A histidine on one of the target's strands, between a methionine-bearing loop and a helix rich in basic residues, marks this site on PTS sugar transporter subunit IIA. Every structure and outcome here is a computed prediction, untested by experiment.

Target sequence: MDLASIIDRERCCVLNEKSKTEIIIELANSLEDFSGPQLNGGPIDIEELKKELFYREQLMSTGLGLGLAVPHVRFSGVKSPIVIAGIQPAGISDYESLDGNPVNIVIMIIVGENQHKQHIRLLSMIASRLKDNDLKQALLSAKNGDEIYSLLAGGGQLND

Starting three-helix minibinder: SEEEEEMMIERIALILAQEARDMDEFMREALEEMEEIEEQAEEAIEELERRAEEGESEEEAEEAEEEAEEMEFYREVLSRLRELLAARMRRRQ

The two are predicted to dock like this:
Amino acid sequence: MDLASIIDRERCCVLNEKSKTEIIIELANSLEDFSGPQLNGGPIDIEELKKELFYREQLMSTGLGLGLAVPHVRFSGVKSPIVIAGIQPAGISDYESLDGNPVNIVIMIIVGENQHKQHIRLLSMIASRLKDNDLKQALLSAKNGDEIYSLLAGGGQLND
Amino acid sequence: SEEEEEMMIERIALILAQEARDMDEFMREALEEMEEIEEQAEEAIEELERRAEEGESEEEAEEAEEEAEEMEFYREVLSRLRELLAARMRRRQ
């Protein structure tokens, strides 16, 4: 599964908020008008999505270290993965992370309840790609969602 | 570094194992399925490594090598997750 095939340009942003709670809310709210083929029936119930995201996060923080966090949830409202990428250059210091560093890169992952294999693969692929320091530094310098998308989707032409 | 990568693999596996506590009653069957997926990942890694060695261009070889590295990371996460789940099943009786 290729990251370029599951992330949309509209799902990449420079984050406005600086706290863990507000950033998870900001990313979830970005799906208020989502109408993609990933939906399982009707529109996403954003309040239920947030509730389940925070419940999952309270079980064990998704801060992986090296500035990366992956808030995620299995959600009955979707039938295929939705990935949302947010960058906070200033750092998110209250996002508990194994190495104690602030989080700068937040990749939210929403999968269907019966997509355990895709969930494990997505989480692994994202972590493997974002452990690369050159990519991380480029993401931290990105000025908008279009630049973030180009970096994640495999080298867009930001300096053409 | 290798140490940072191993710690990240462990953390991901721990996160996934914690989530599995809320999964189906058929955890033992899920462990067997993961072994099959792990074998499929090993086969994919071998094919990607062959493509990297036999690549028709440097670009094609580099792409295959990068895919192999991602697949190897995935296989390691699966292997560690399976170990954690198996240990939990033994303790639960």
């Amino acid at each position: 599964m290729d990251l370029a095939s599951i992330i949309d340009r509209e799902r990449c942003c420079v984050l406005n908020e600086k706290s863990k709670t507000e950033i998870i809310i900001e990313l979830a709210n970005s799906l208020e008008d989502f109408s993609g083929p990933q939906l399982n029936g009707g529109p996403i119930d954003i309040e239920e999505l947030k509730k389940e995201l925070f419940y999952r996060e309270q079980l064990m923080s998704t801060g992986l270290g090296l500035g990366l966090a992956v808030p995620h949830v299995r959600f009955s409202g979707v039938k295929s993965p939705i990935v949302i990428a947010g960058i906070q250059p200033a750092g998110i210091s209250d996002y508990e992370s194994l190495d104690g560093n602030p989080v700068n890169i937040v990749i939210m992952i929403i999968v269907g309840e019966n997509q355990h294999k895709q969930h494990i693969r997505l989480l692994s692929m994202i972590a493997s790609r974002l452990k690369d320091n050159d990519l991380k530094q480029a993401l931290l310098s990105a000025k908008n969602g279009d630049e973030i998308y180009s970096l994640l989707a495999g080298g867009g032409q930001l300096n053409d | 570094s290798e140490e940072e990568e191993e710690m990240m693999i462990e953390r991901i596996a721990l996160i996934l194992a914690q989530e599995a506590r809320d999964m189906d009653e058929f955890m033992r069957e899920a462990l067997e399925e993961m072994e099959e997926i792990e074998e499929q990942a090993e086969e994919a890694i071998e094919e990607l490594e062959r493509r990297a060695e036999e690549g028709e261009s440097e670009e094609e070889a580099e792409e295959a090598e990068e895919e192999a590295e991602e697949m190897e990371f995935y296989r390691e996460v699966l292997s560690r997750l399976r170990e954690l789940l198996a240990a939990r099943m033994r303790r639960r009786q």

Binder helix 1 runs past that histidine, H72, and the target loop carrying M60 and L64. Helices 2 and 3 face the target helix spanning H116 to K131. All mutations are in the binder, and each variant is compared with the parent sequence, the best design so far.

Q: What would you expect M to F at position 23, I to V at 37 and Y to V at 74 to do to binding?

A: They are predicted to weaken it. Helix 2 loses the contacts of M23 with target H116 and of I37 with K117, although binder F26 now reaches H116. On helix 3, V74 keeps target S124 but gives up I120 and R121. The combined loss of packing is a plausible cause.

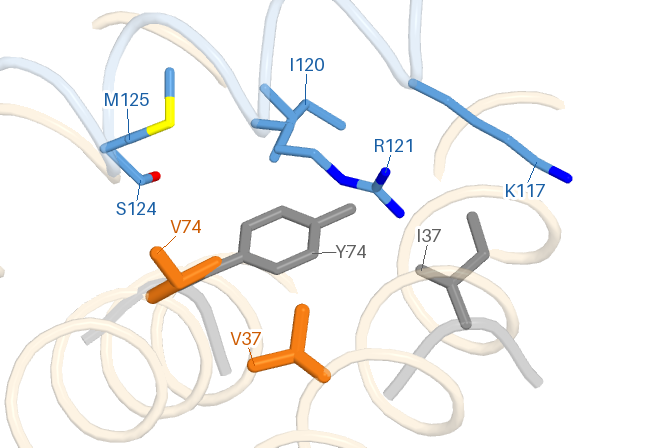
Y to V at position 74 and I to V at 37, old side chains gray and new orange, with target K117, I120, R121 and S124 in blue. Dashes in these pictures mark polar contacts in a single prediction; the discussion ignores those that don't recur across predictions.

Q: Is predicted binding stronger or weaker with E to L at position 33, E to R at 59 and Y to T at 74?

A: Stronger, and this becomes the parent sequence. On helix 2, E33 met only target K117, whereas L33 also covers I120 and R121. Leucine suits their nonpolar carbons and may compensate as T74 withdraws from the same two residues. Position 59 has no steady contact either way.

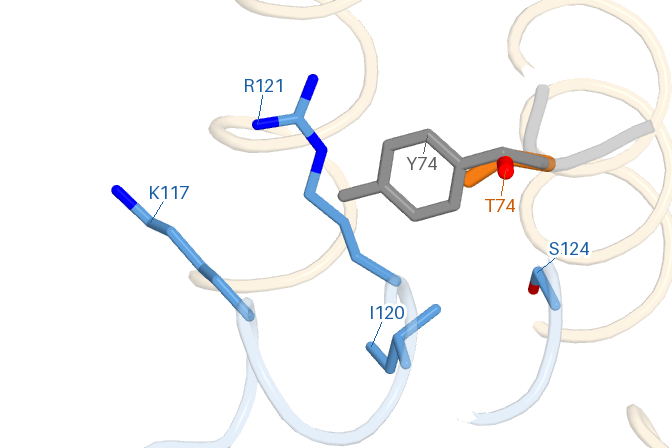
Y to T at position 74, with target I120, R121 and S124.

Q: What's the verdict on Q to L at position 18, E to L at 66 and E to D at 70?

A: Favourable: predicted binding improves, and all three carry forward. On helix 1, L18 settles against target M60, which glutamine only grazed. On helix 3, D70 trades contact with target M125 for a hydrogen bond to S128 and a salt bridge to R129. Either change could help, while binder L66 stays peripheral.

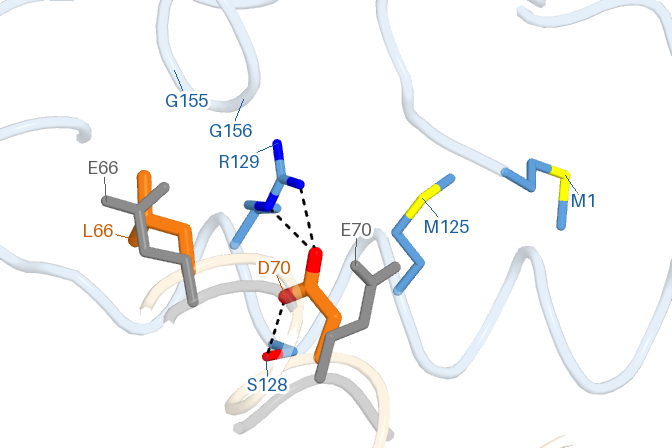
E to D at position 70 and E to L at 66, with target M125, S128 and R129.

Q: With R to K at position 11, E to Y at 32 and E to M at 67, does the modelled binder hold on more tightly?

A: Seemingly not; its predicted grip loosens greatly. K11 preserves arginine's contacts, and position 67 was marginal. The likelier cost is on helix 2, where Y32 cannot keep the salt bridge to target K117 and binder E29 also loses that lysine.

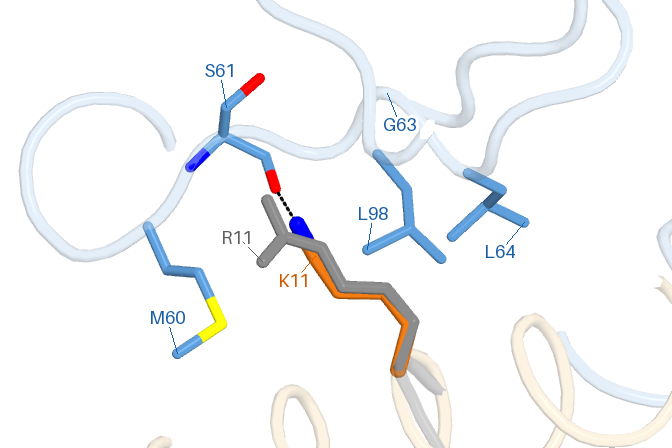
R to K at position 11, with target M60, S61 and L98.

Q: Do I to A at position 15, E to D at 25 and L to F at 66 bring stronger predicted binding than the parent sequence has?

A: No, predicted binding weakens. On helix 1, A15 only skims target M60, where isoleucine rested, and on helix 2, D25 loses target H116. Both side chains may be too short. F66 remains marginal.

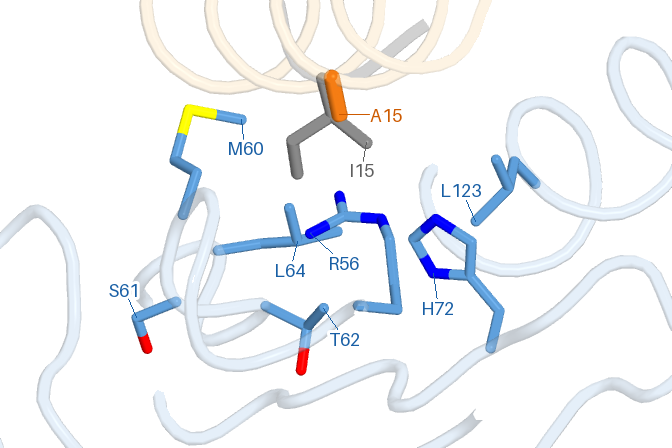
I to A at position 15, with target R56 and M60.

Q: Should L to F at position 14, E to Q at 19 and E to D at 63 go into affinity maturation?

A: No; they are predicted to undermine binding severely. On helix 1, E19 formed a salt bridge with target R56 and hydrogen bonds with H72 and H119. Neutral Q19 loses these while keeping a backbone hydrogen bond to target R74, suggesting that the carboxylate matters. F14 still meets target M60, and position 63 stays unengaged.

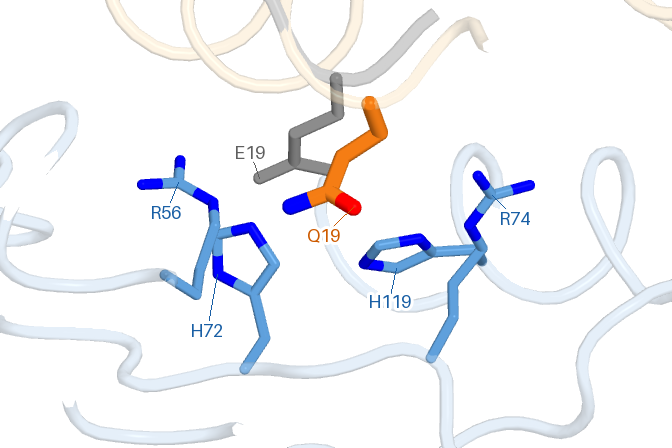
E to Q at position 19, with target R56, H72, R74 and H119.

Q: How would you expect R to T at position 21, L to W at 33 and E to D at 36 to affect binding?

A: A large weakening is predicted. Loop residue 21 loses its salt bridge to target E113, and the shorter D36 loses the bridge to target K117. W33 keeps target K117 and I120 but not R121. Its bulk may also disturb its neighbours, since binder F26 leaves I120.

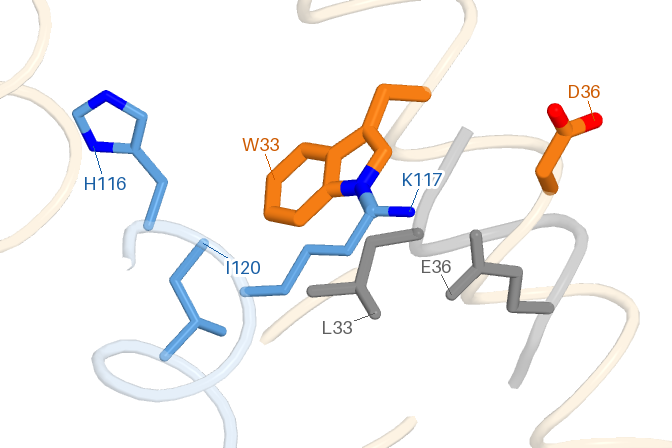
L to W at position 33 and E to D at 36, with target H116, K117 and I120 and the old binder laid onto the new pose.

Q: Stronger or weaker: which word fits predicted binding after E to D at position 63, V to T at 77 and L to Q at 78?

A: Much weaker in the prediction, with no reliable bound arrangement to inspect. In the parent sequence, L78 on helix 3 lies against target I120 and V77 brushes S124. Making both polar may spoil hydrophobic packing at the interface or within the binder.

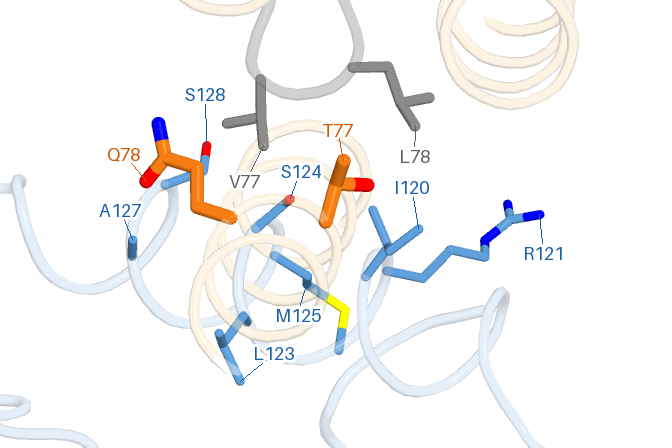
L to Q at position 78 and V to T at 77, laid onto the parent's pose near target I120 and S124.

Q: What's the verdict on E to K at position 29, E to D at 36 and E to I at 69?

A: Unfavourable, with far weaker predicted binding and no trustworthy placement. Binder E29 and E36 both met target K117, so reversing one charge and shortening the other side chain plausibly disrupts that pairing. E69, on helix 3, had only glancing contacts.

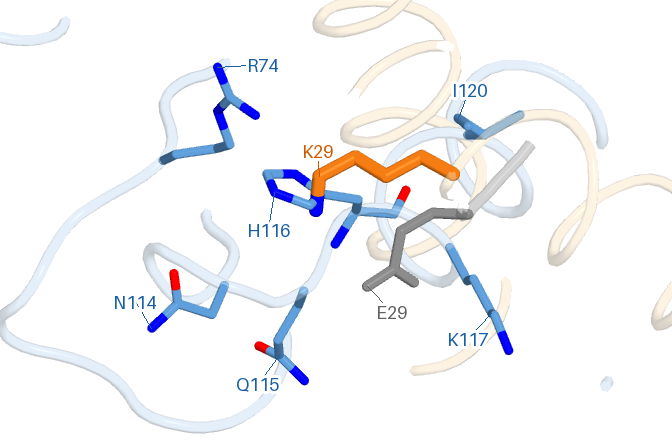
E to K at position 29, laid onto the parent's pose near target H116 and K117.

Q: Is a tighter hold expected from R to L at position 11, R to K at 21 and L to F at 66?

A: No; the modelled grip loosens sharply. On helix 1, L11 touches target L64 and L98 but loses M60 and the hydrogen bond to the S61 backbone. K21 loses the bridge to target E113 despite staying positive. Either loss could matter, whereas position 66 had little contact to lose.

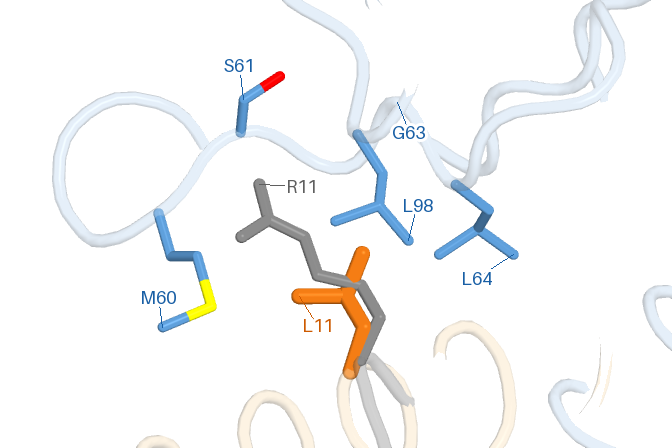
R to L at position 11, with target M60, S61, L64 and L98.

Q: Do I to L at position 37, E to D at 63 and D to M at 70 strengthen predicted binding?

A: No, computed binding weakens. M70 lies against target M125, S128 and R129 but cannot reproduce aspartate's hydrogen bond and salt bridge. Contacts at binder positions 37 and 63 are unchanged, making those polar bonds the likeliest explanation.

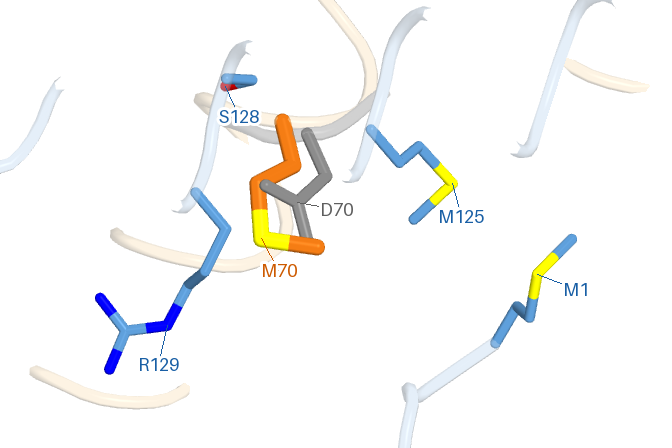
D to M at position 70, with target M125, S128 and R129.

Q: Do I to F at position 15, R to L at 51 and M to L at 71 belong in affinity maturation?

A: Yes; they boost predicted binding and join the parent sequence. Where I15 met target M60, F15 also reaches S61, T62, L64 and H72, so the ring appears to fill the space between loop and strand better. L51 has no steady contact and L71 only grazes target R121, though neither is tested alone.

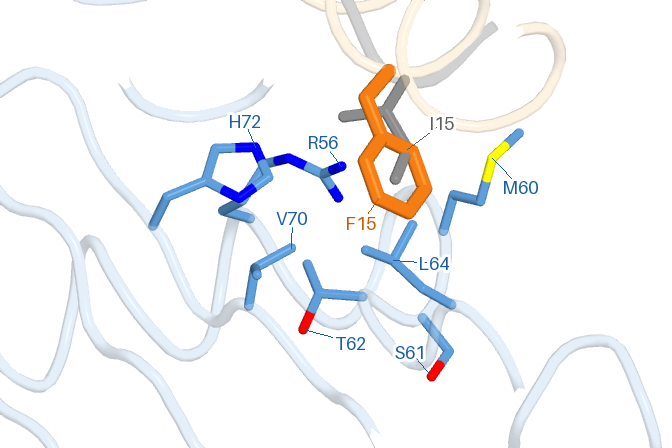
I to F at position 15, with target M60, S61, T62, L64 and H72.

Q: What effect, if any, would you expect from I to Y at position 12, F to Q at 26 and E to D at 32?

A: Much weaker predicted binding, without a dependable pose. On helix 1, I12 nestled among target L64, L123 and A127, where tyrosine may not fit. The helix 2 mutations could also cost F26's packing against target H116 and I120 and E32's bridge to K117.

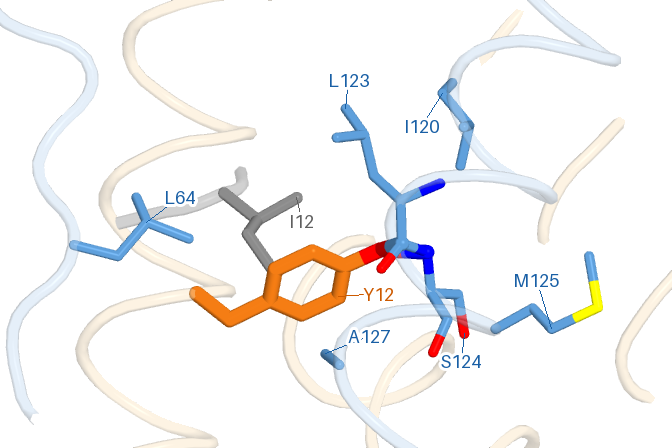
I to Y at position 12, with target L64, L123 and A127.

Q: Is modelled binding stronger or weaker with Q to E at position 40, L to I at 78 and M to I at 89?

A: Neither; it is predicted to be about equal, so the parent sequence stays. On helix 2, E40 turns a hydrogen bond with target R121 into a salt bridge, perhaps gaining little because water competes for surface charges. I78 preserves contact with target I120, and position 89 stays unengaged.

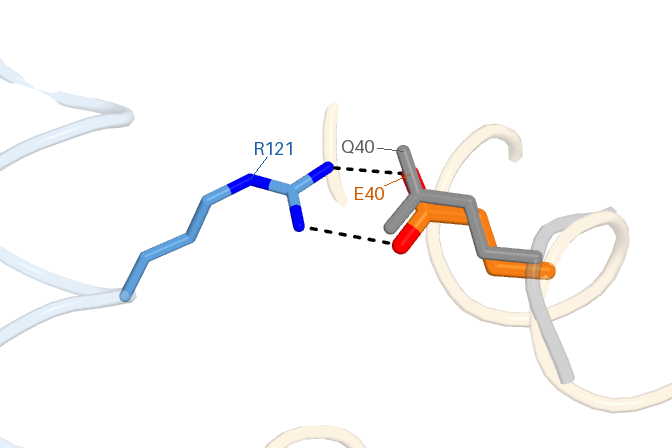
Q to E at position 40, with target R121.

Q: What's the verdict on E to Q at position 19, E to F at 29 and R to V at 59?

A: Unfavourable: predicted binding is far weaker, and the pose is uncertain. Binder E19 again loses the charge that paired with target R56, while F29 removes an acid beside target K117. R59 had no steady contact. The repeat implicates position 19 without isolating it.

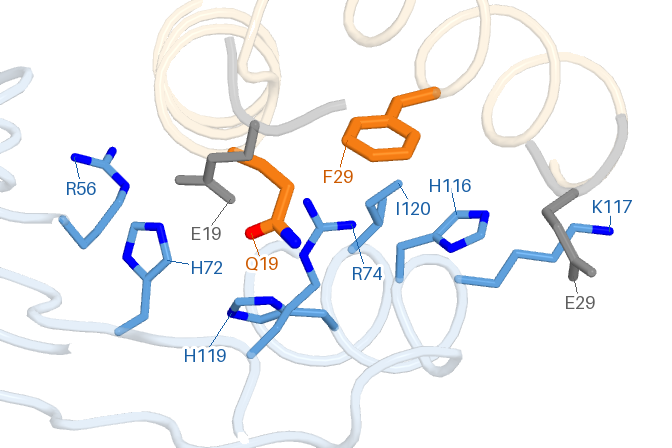
E to Q at position 19 and E to F at 29, with target R56, H72, K117 and H119.

Q: Does the modelled grip tighten with L to V at position 18, E to D at 32 and L to A at 71?

A: Seemingly not; it is predicted to loosen. V18 only brushes target L59 and M60, which leucine covered. D32 touches target K117 without the salt bridge, and A71 loses a faint contact with R121. Lost reach is a plausible common cause.

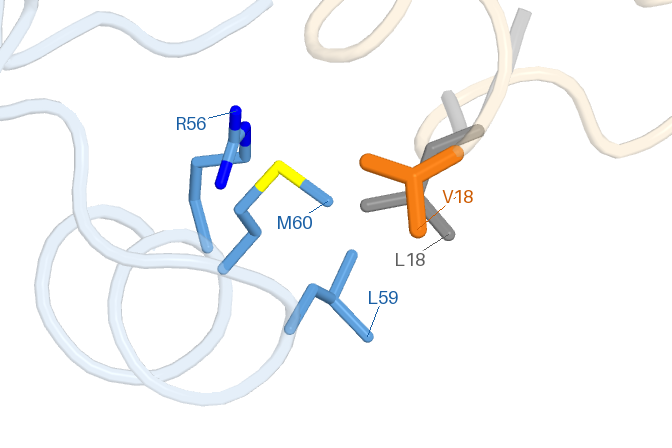
L to V at position 18, with target R56, L59 and M60.

Q: Do E to D at position 4, F to Q at 15 and L to Y at 33 improve on the parent sequence's predicted binding?

A: No, predicted binding weakens. Q15 gains hydrogen bonds to target R56 and the S61 backbone but loses M60 and L64. Y33 adds one to the target's K117 backbone, and D4 keeps target L66. The new bonds apparently do not repay the lost nonpolar packing and the contacts shed by binder E25, E29 and Q40.

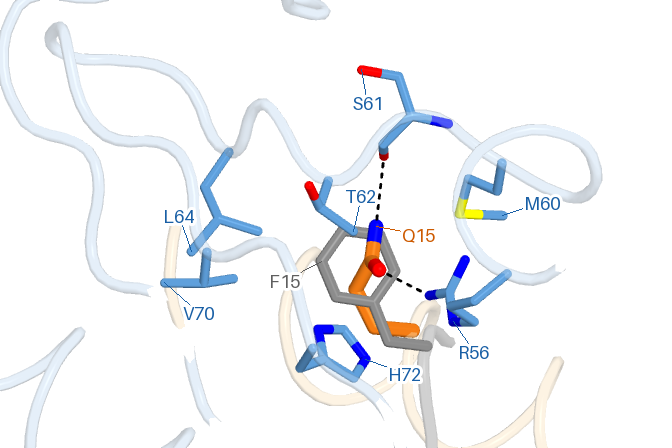
F to Q at position 15, with target R56, M60, S61 and L64.

Q: Should affinity maturation include F to L at position 15, L to W at 71 and V to M at 77?

A: No; predicted binding suffers greatly. L15 retains target M60, T62 and H72 but loses S61 and L64, and binder Q40 loses its bond to target R121. W71 and M77, on helix 3, make little or no target contact. These changes do not fully explain so large a drop.

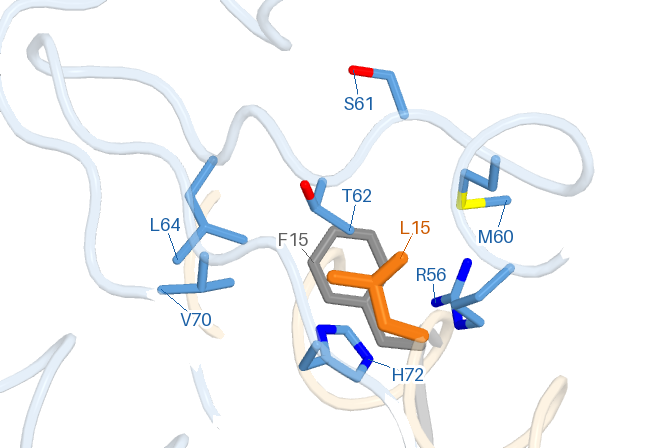
F to L at position 15, with target M60, S61, T62, L64 and H72.

The best design overall is the variant that introduced F15, L51 and L71, and it inherits L18, L33, R59, L66, D70 and T74. It is predicted to bind far better than the start, with a confidently modelled interface.

Final sequence: SEEEEEMMIERIALFLALEARDMDEFMREALELMEEIEEQAEEAIEELERLAEEGESEREAEEAELEAEDLEFTREVLSRLRELLAARMRRRQ

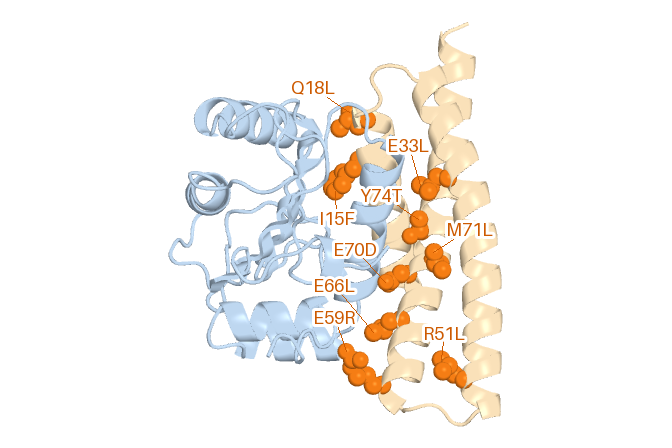
The final complex, target pale blue and binder pale orange, with side chains that differ from the start as orange spheres.

Because the mutations came in groups, each position's preference is an inference. On binder helix 1, the predictions favor an aromatic ring at 15 and leucine at 18 against the target's M60 loop, arginine at 11, an aliphatic residue at 12, and glutamate at 19 facing target R56, H72 and H119. On helix 2, they favor glutamates at 29, 32 and 36 around target K117. Nonpolar binder residues F26, L33 and, from helix 3, L78 cover target I120, while aspartate at 70 pairs with target S128 and R129. The predictions argue against neutralizing these acids, shortening side chains that reach the target, making nonpolar contacts polar, or placing bulky rings at binder positions 12 and 33.